The target is 7,8-dihydro-8-oxoguanine triphosphatase from the Parcubacteria group.

Target sequence: MIHGAGVIVVNKKGEVLMQHRDNKPTIFWPDHWCYPGGSTEANEDFELAARRELEEETGYIADTLYPLIEENYKRTDEEIVRRHIFWTIYDNKQEIKCNEGSEMKFLKLEELEGKKFIPGQKQLCHLAVEQAKAKNLQ

Starting minibinder: SMITYEKYMDILAEVMRIINKEGIKDPEKKKEVVREVAKKHGVTFEEFQKELKRRGAVLYVVLPELFLIN

Modelled complex:
Amino acid sequence: MIHGAGVIVVNKKGEVLMQHRDNKPTIFWPDHWCYPGGSTEANEDFELAARRELEEETGYIADTLYPLIEENYKRTDEEIVRRHIFWTIYDNKQEIKCNEGSEMKFLKLEELEGKKFIPGQKQLCHLAVEQAKAKNLQ
Amino acid sequence: SMITYEKYMDILAEVMRIINKEGIKDPEKKKEVVREVAKKHGVTFEEFQKELKRRGAVLYVVLPELFLIN
């Protein structure tokens, strides 16, 4: 079983940090949008992997990662991924870099419509924004 | 399962939005929201619950009650 971790960074406007993947036939999900994430490494727990991937791809060092969902996701007919998805609130201080993909930017939830996403990620972004709204009111 | 992943995730996201917006705390009312949203997508509550179990889903923030088999 493959183990994956990802993190949805939500800013104060309720936008989500998304990567536009390169349109190359040699990579998985070319021309799709996704939030930062990747496979765990040896002896790496899911939270550490999420932090590492976020920093590698964007330069962003998150403070608190909040768990959102864990699930088995069928990537292909023969591949099942156990994925752990976290969310965090953008600190409005650190620069976001595009170290991977063709573009790294904050998107409004309305802007997700009409784009191609790694399966389930659009819906998880909606969930993360709902959690951020709930926490912001406290 | 007869439910596509996209449909399953659409139901989950809509349920979360409703529960948070309306401040629903009662587990039975949460189940009714799930039932009504799923129904709009042609899905029974039982089919949706089976999909959650099949995926080994842990929903940290919305529906922990659905893993307590009732």

All structures and binding outcomes here are computational predictions, and none has been measured.

## Mutant 1: p.Tyr60Phe/p.Val61Ile

In a binder loop, Tyr60 lies along the target strand from Pro67 to Glu70 and hydrogen-bonds to Glu70, while Val61 touches the target's Gln131. The mutant scores level with the starting design, which remains the reference. Phe60 loses that bond but keeps the packing and a backbone bond to the target's Leu68, and Ile61 still meets Gln131. The hydroxyl looks dispensable in this pairing.

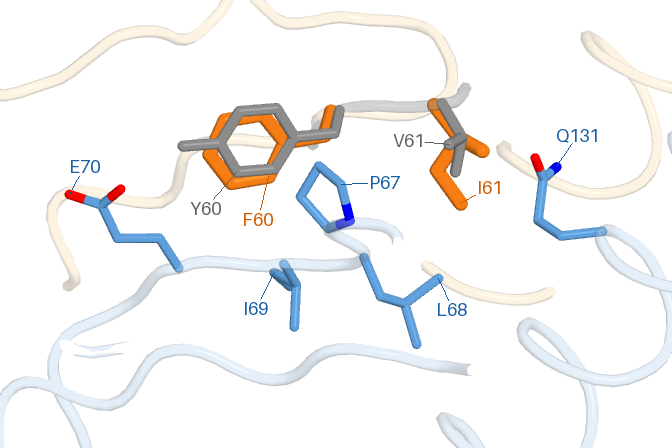
The p.Tyr60Phe/p.Val61Ile edits beside target Pro67 to Glu70 and Gln131, with old side chains gray, new ones orange and target residues blue. Dashes in these pictures mark polar contacts in a single prediction; the text counts only contacts that most of the models share.

## Mutant 2: p.Ala13Tyr

Ala13, in the binder's first helix, rests against the target's Gln123. The calculation has no preference between the two designs. Tyr13 reaches the target's His126 instead, apparently just trading one contact for another.

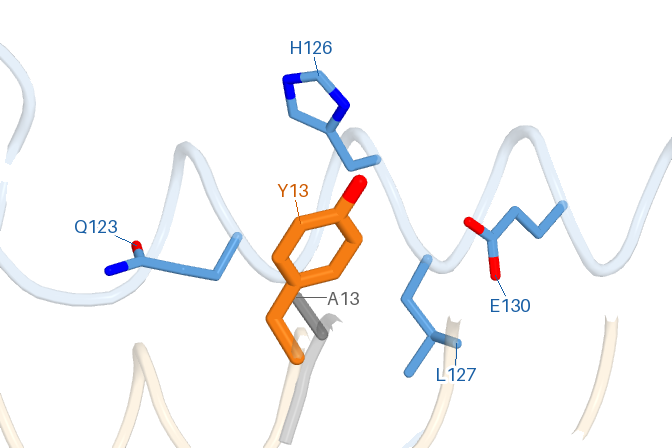
The p.Ala13Tyr edit near target Gln123, His126, Leu127 and Glu130.

## Mutant 3: p.Ala13Val/p.Tyr60His

These edits replace the alanine facing target Gln123 and the tyrosine along the target strand. The mutant scores above the reference and takes its place. Val13 keeps Gln123 and adds the target's Leu127, while His60 preserves the tyrosine's contacts. The extra hydrophobic packing is a plausible cause, though neither edit is tested alone.

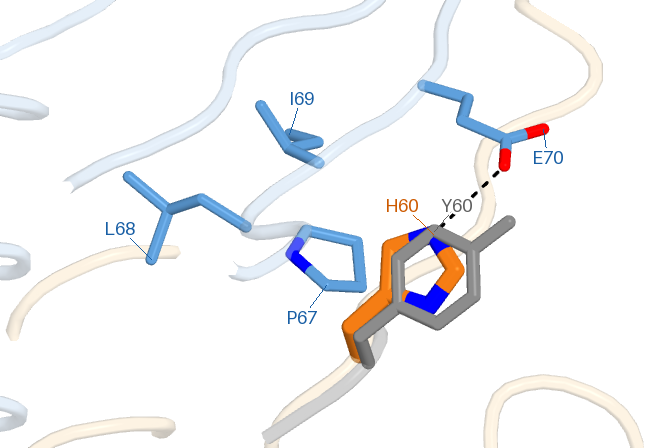
The p.Tyr60His edit beside target Pro67, Leu68, Ile69 and Glu70.

## Mutant 4: p.Asn20His

Asn20, further along the first helix, grazes the target's Glu130, Gln131 and Ala134. This edit is disfavored by the calculation. His20 retains only a faint touch on Ala134, so the ring may fit this polar edge less well than the small amide.

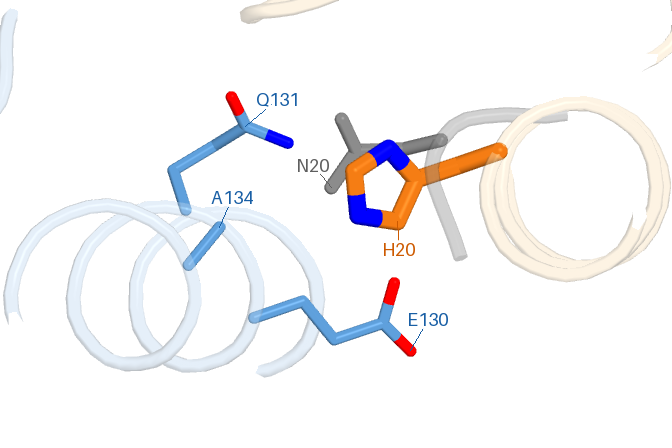
The p.Asn20His edit near target Glu130, Gln131 and Ala134.

## Mutant 5: p.Tyr5Leu/p.Ala57Arg

The binder's Tyr5, early in the first helix, hydrogen-bonds to target Glu71 and Arg83 and packs against Glu71, Pro119 and Gly120. Its loop residue Ala57 brushes Glu70 and Glu71. The pair scores below the reference.

Leu5 keeps only Pro119 and Gly120, and Arg57 makes little contact. Bonds from binder residues 55 and 56 to target Asn72 and Arg82 also disappear. Losing the tyrosine's polar anchor probably hurts, but the arginine could also be unsettling the loop.

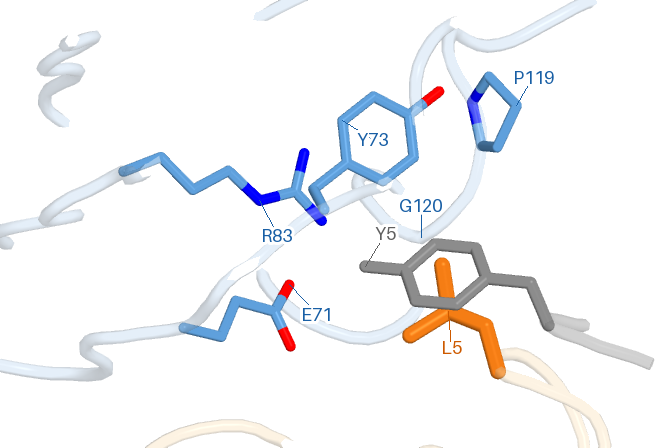
The p.Tyr5Leu edit among target Glu71, Tyr73, Arg83, Pro119 and Gly120.

## Mutant 6: p.Phe48Leu

Phe48 sits in the binder's third helix, with no lasting target contact. The calculation favors the mutant, making it the new reference. Leu48 also stays off the target, and a bond from binder Arg55 to the backbone of target Asn72 is lost. The contacts do not explain the gain.

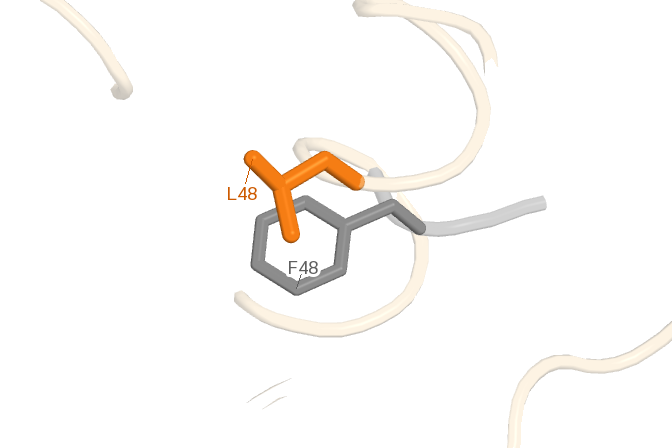
The p.Phe48Leu edit, with no target residue close enough to draw.

## Mutant 7: p.Met9Ser/p.Val62Asn

Met9, in the first helix, packs against the target's Gln123 and Leu124, and the binder's loop residue Val62 skims Gln131. The result is a tie with the reference. Ser9 reaches only Gln123, Asn62 remains marginal, and binder His60 slips off target Ile69. Methionine's extra reach seems to contribute little.

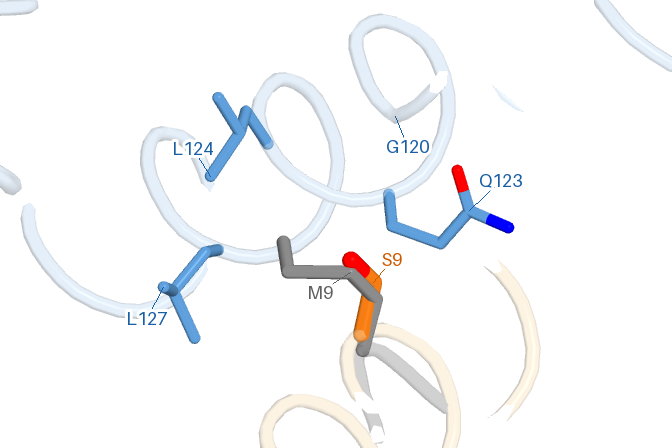
The p.Met9Ser edit near target Gly120, Gln123, Leu124 and Leu127.

## Mutant 8: p.Glu6Asp/p.Val58Ile

Glu6, in the first helix, only grazes the target's Gln123. Val58, in the binder loop, packs against target Glu70 and pairs with its backbone. The mutant is neither favored nor disfavored. Asp6 gains a hydrogen bond to Gln123, and Ile58 repeats valine's contacts. An exposed bond may earn little because water offers similar partners.

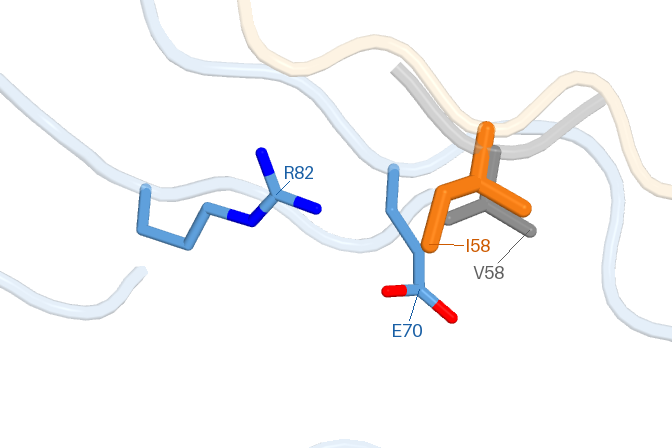
The p.Val58Ile edit near target Glu70 and Arg82.

## Mutant 9: p.Met9Ala/p.Arg17Lys

Met9 touches target Gln123 and Leu124. Two helical turns on, the binder's Arg17 hydrogen-bonds to target His126 and forms a salt bridge with Glu130. Again the calculation sees no real difference. Ala9 keeps only Gln123, and Lys17 simply packs against Glu130. A new bond from binder Tyr8 to target Glu71 may offset the losses.

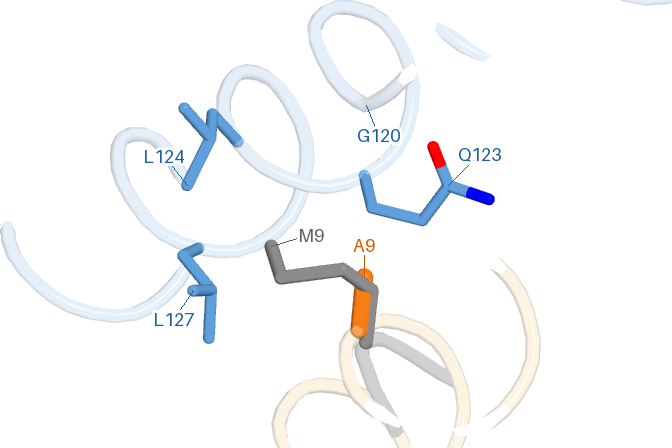
The p.Met9Ala edit near target Gly120, Gln123, Leu124 and Leu127.

## Mutant 10: p.Val62Leu

The binder's Val62 makes glancing contact with target Gln131. The mutant scores about the same as the reference. Leu62 has no steady partner, suggesting that this side chain matters little.

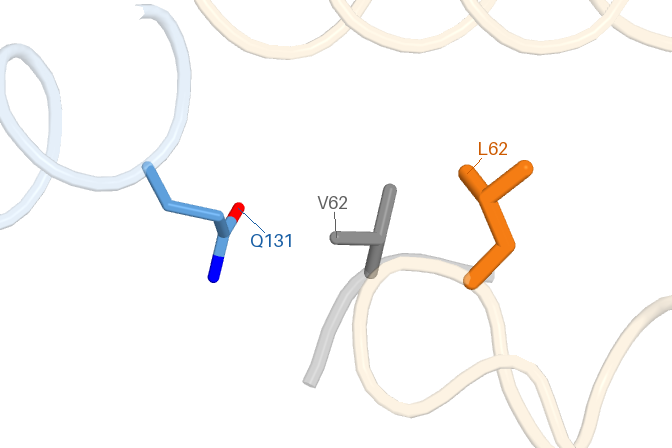
The p.Val62Leu edit near target Gln131.

## Mutant 11: p.Arg17Lys/p.Pro64Gly

The binder's Arg17 engages target His126 and Glu130, while Pro64, in its fourth helix, has no stable target contact. The combination is favored by the calculation and becomes the reference.

Lys17 keeps the His126 bond and Glu130 packing without the salt bridge, and Gly64 stays off the target. The contacts offer no clear explanation. Glycine might relax the neighboring loop, but its effect is not isolated.

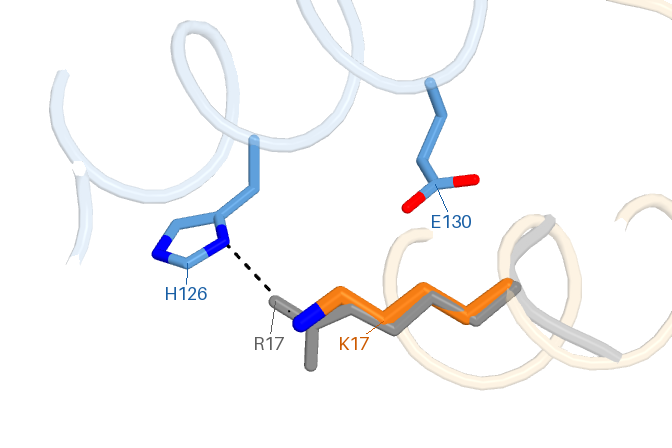
The p.Arg17Lys edit beside target His126 and Glu130.

## Mutant 12: p.Leu12Phe/p.Leu59Pro

Leu12, in the first helix, lightly touches the target's Leu127, and the binder's loop residue Leu59 packs against target Ile69. This mutant scores far below the reference.

Phe12 packs against Leu127, but Pro59 loses hold of the target. Elsewhere in the binder, Tyr8 gains a bond to target Glu71 and Lys17 loses its bond to His126. Proline, rigid and lacking a backbone NH, is a likely misfit in a segment paired with a strand, although the bulkier Phe12 may contribute.

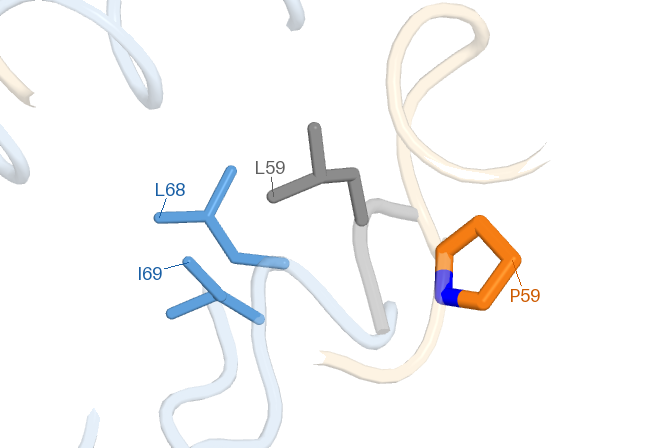
The p.Leu59Pro edit near target Leu68 and Ile69.

## Mutant 13: p.Asp10Lys/p.Gly56Leu

Asp10, in the first helix, hydrogen-bonds to target Gln123. Gly56, just after the third helix, bonds through its backbone to target Arg82. The calculation strongly disfavors the pair.

Lys10 finds no steady partner, while Leu56 keeps the backbone bond and adds target Asn72. The binder also loses contacts from Val13 to Gln123, Lys17 to His126 and His60 to Ile69. Either the charge reversal or a turn strained by losing glycine could shift the binder this widely.

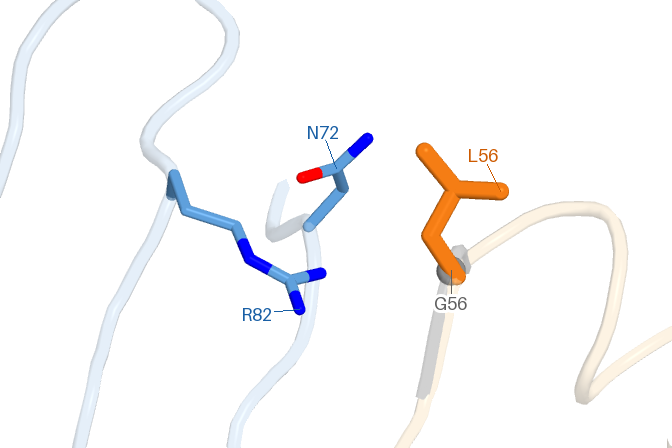
The p.Gly56Leu edit near target Asn72 and Arg82.

## Mutant 14: p.Lys17Asn

The binder's Lys17 bonds to target His126 and lies against Glu130. With asparagine there, the design scores below the reference. Asn17 keeps Glu130 but misses His126, and binder Asn20 loses its bond to the Glu130 backbone. A long, positive side chain probably suits this acidic neighbor better.

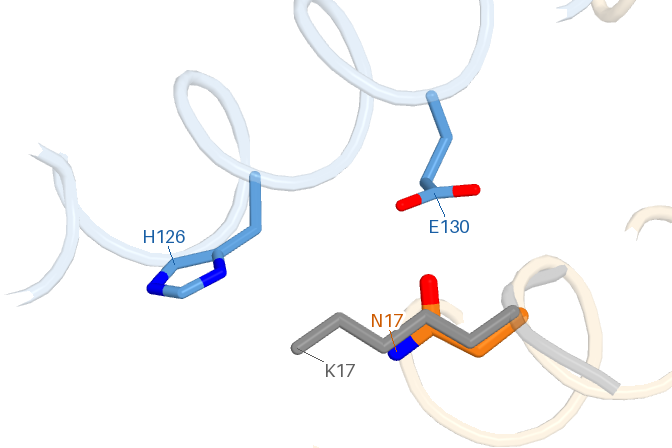
The p.Lys17Asn edit beside target His126 and Glu130.

## Mutant 15: p.Met9Leu

The binder's Met9 rests on target Gln123 and Leu124. Leucine is favored by the calculation, and the edit is carried forward.

Leu9 adds target Gly120, and binder Val61 now reaches target Leu127, though the Lys17 bond to His126 and the His60 contact with Ile69 drop out. Since serine and alanine were tolerated in paired edits, the gain probably reflects leucine's particular fit more than a need for bulk.

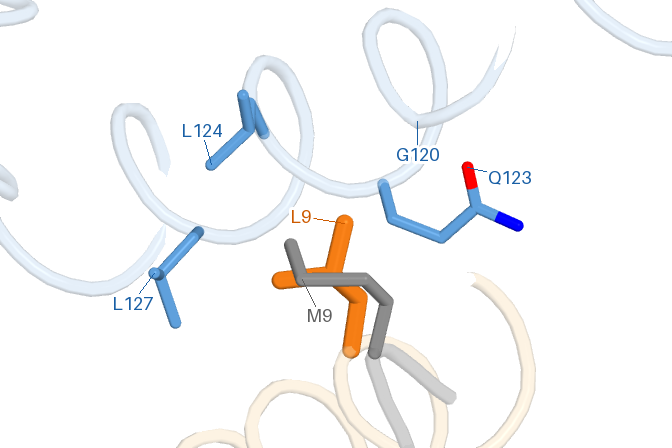
The p.Met9Leu edit among target Gly120, Gln123, Leu124 and Leu127.

## Mutant 16: p.Lys17Tyr/p.Asn20Leu

The binder's Lys17 packs against target Glu130, while its Asn20 now hydrogen-bonds to both the side chain and backbone of that glutamate. The mutant scores below the reference. Tyr17 adds packing and a bond with target His126, and both new residues touch Glu130, but Leu20 cannot make the amide's bonds. Losing polar and charged partners for Glu130 likely outweighs the additions.

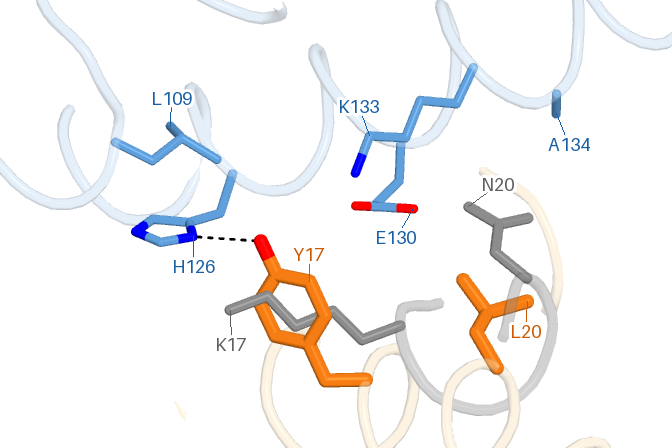
The p.Lys17Tyr/p.Asn20Leu edits near target Leu109, His126, Glu130, Lys133 and Ala134.

## Mutant 17: p.Asp10Gln/p.Lys25Val

The binder's Asp10 bonds to target Gln123, and its loop residue Lys25 brushes Gln138. The calculation rates the mutant on a par with the reference. Gln10 only skims Gln123 and Val25 has no steady contact, so the Asp10 bond appears nonessential.

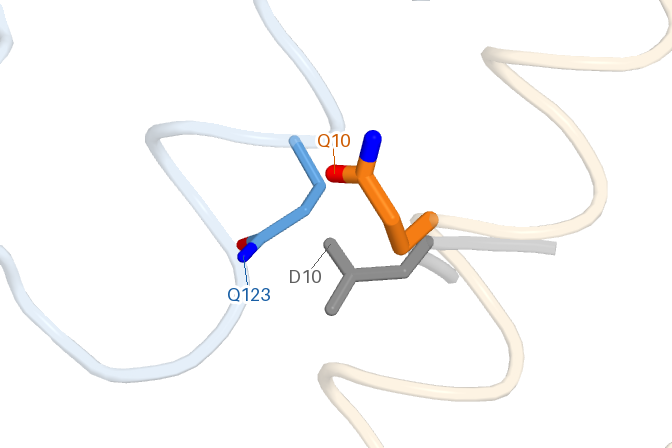
The p.Asp10Gln edit beside target Gln123.

## The best design and what the target wants

Mutant 15 is the best overall, scoring far above the start with a confidently predicted interface. It carries p.Met9Leu/p.Ala13Val/p.Arg17Lys/p.Phe48Leu/p.Tyr60His/p.Pro64Gly.

Final sequence: SMITYEKYLDILVEVMKIINKEGIKDPEKKKEVVREVAKKHGVTFEELQKELKRRGAVLHVVLGELFLIN

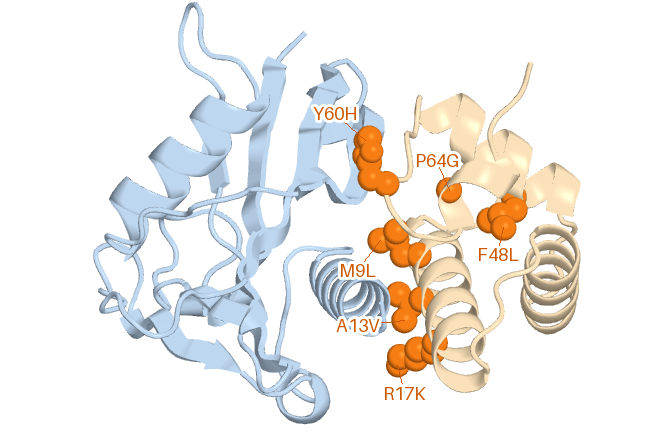
The final complex, with the target pale blue, the binder pale orange and side chains that differ from the start as orange spheres.

The predictions favor a binder that holds two surfaces. Against the target helix around Gln123, Leu124 and Leu127, they favor aliphatic side chains: Leu9 and Val13, alongside the untested Met16. Polar residues suit the ends of this patch, with binder Tyr5 reaching target Glu71 and Arg83, and a positive residue at 17 plus Asn20 facing target Glu130.

Along the target strand from Pro67 to Asn72, the modelled grip relies on backbone bonds from binder Arg55, Val58 and His60, with Gly56 bonding to target Arg82 and Leu59 covering Ile69. Binder position 60 accepts several rings, and 62 is permissive. Leu48 is favored for reasons the contacts leave open.

The calculations argue against asparagine at binder position 17 and histidine at 20. They also suggest avoiding proline at 59 and replacements of Gly56 or Tyr5, though each of those was tried only alongside another edit.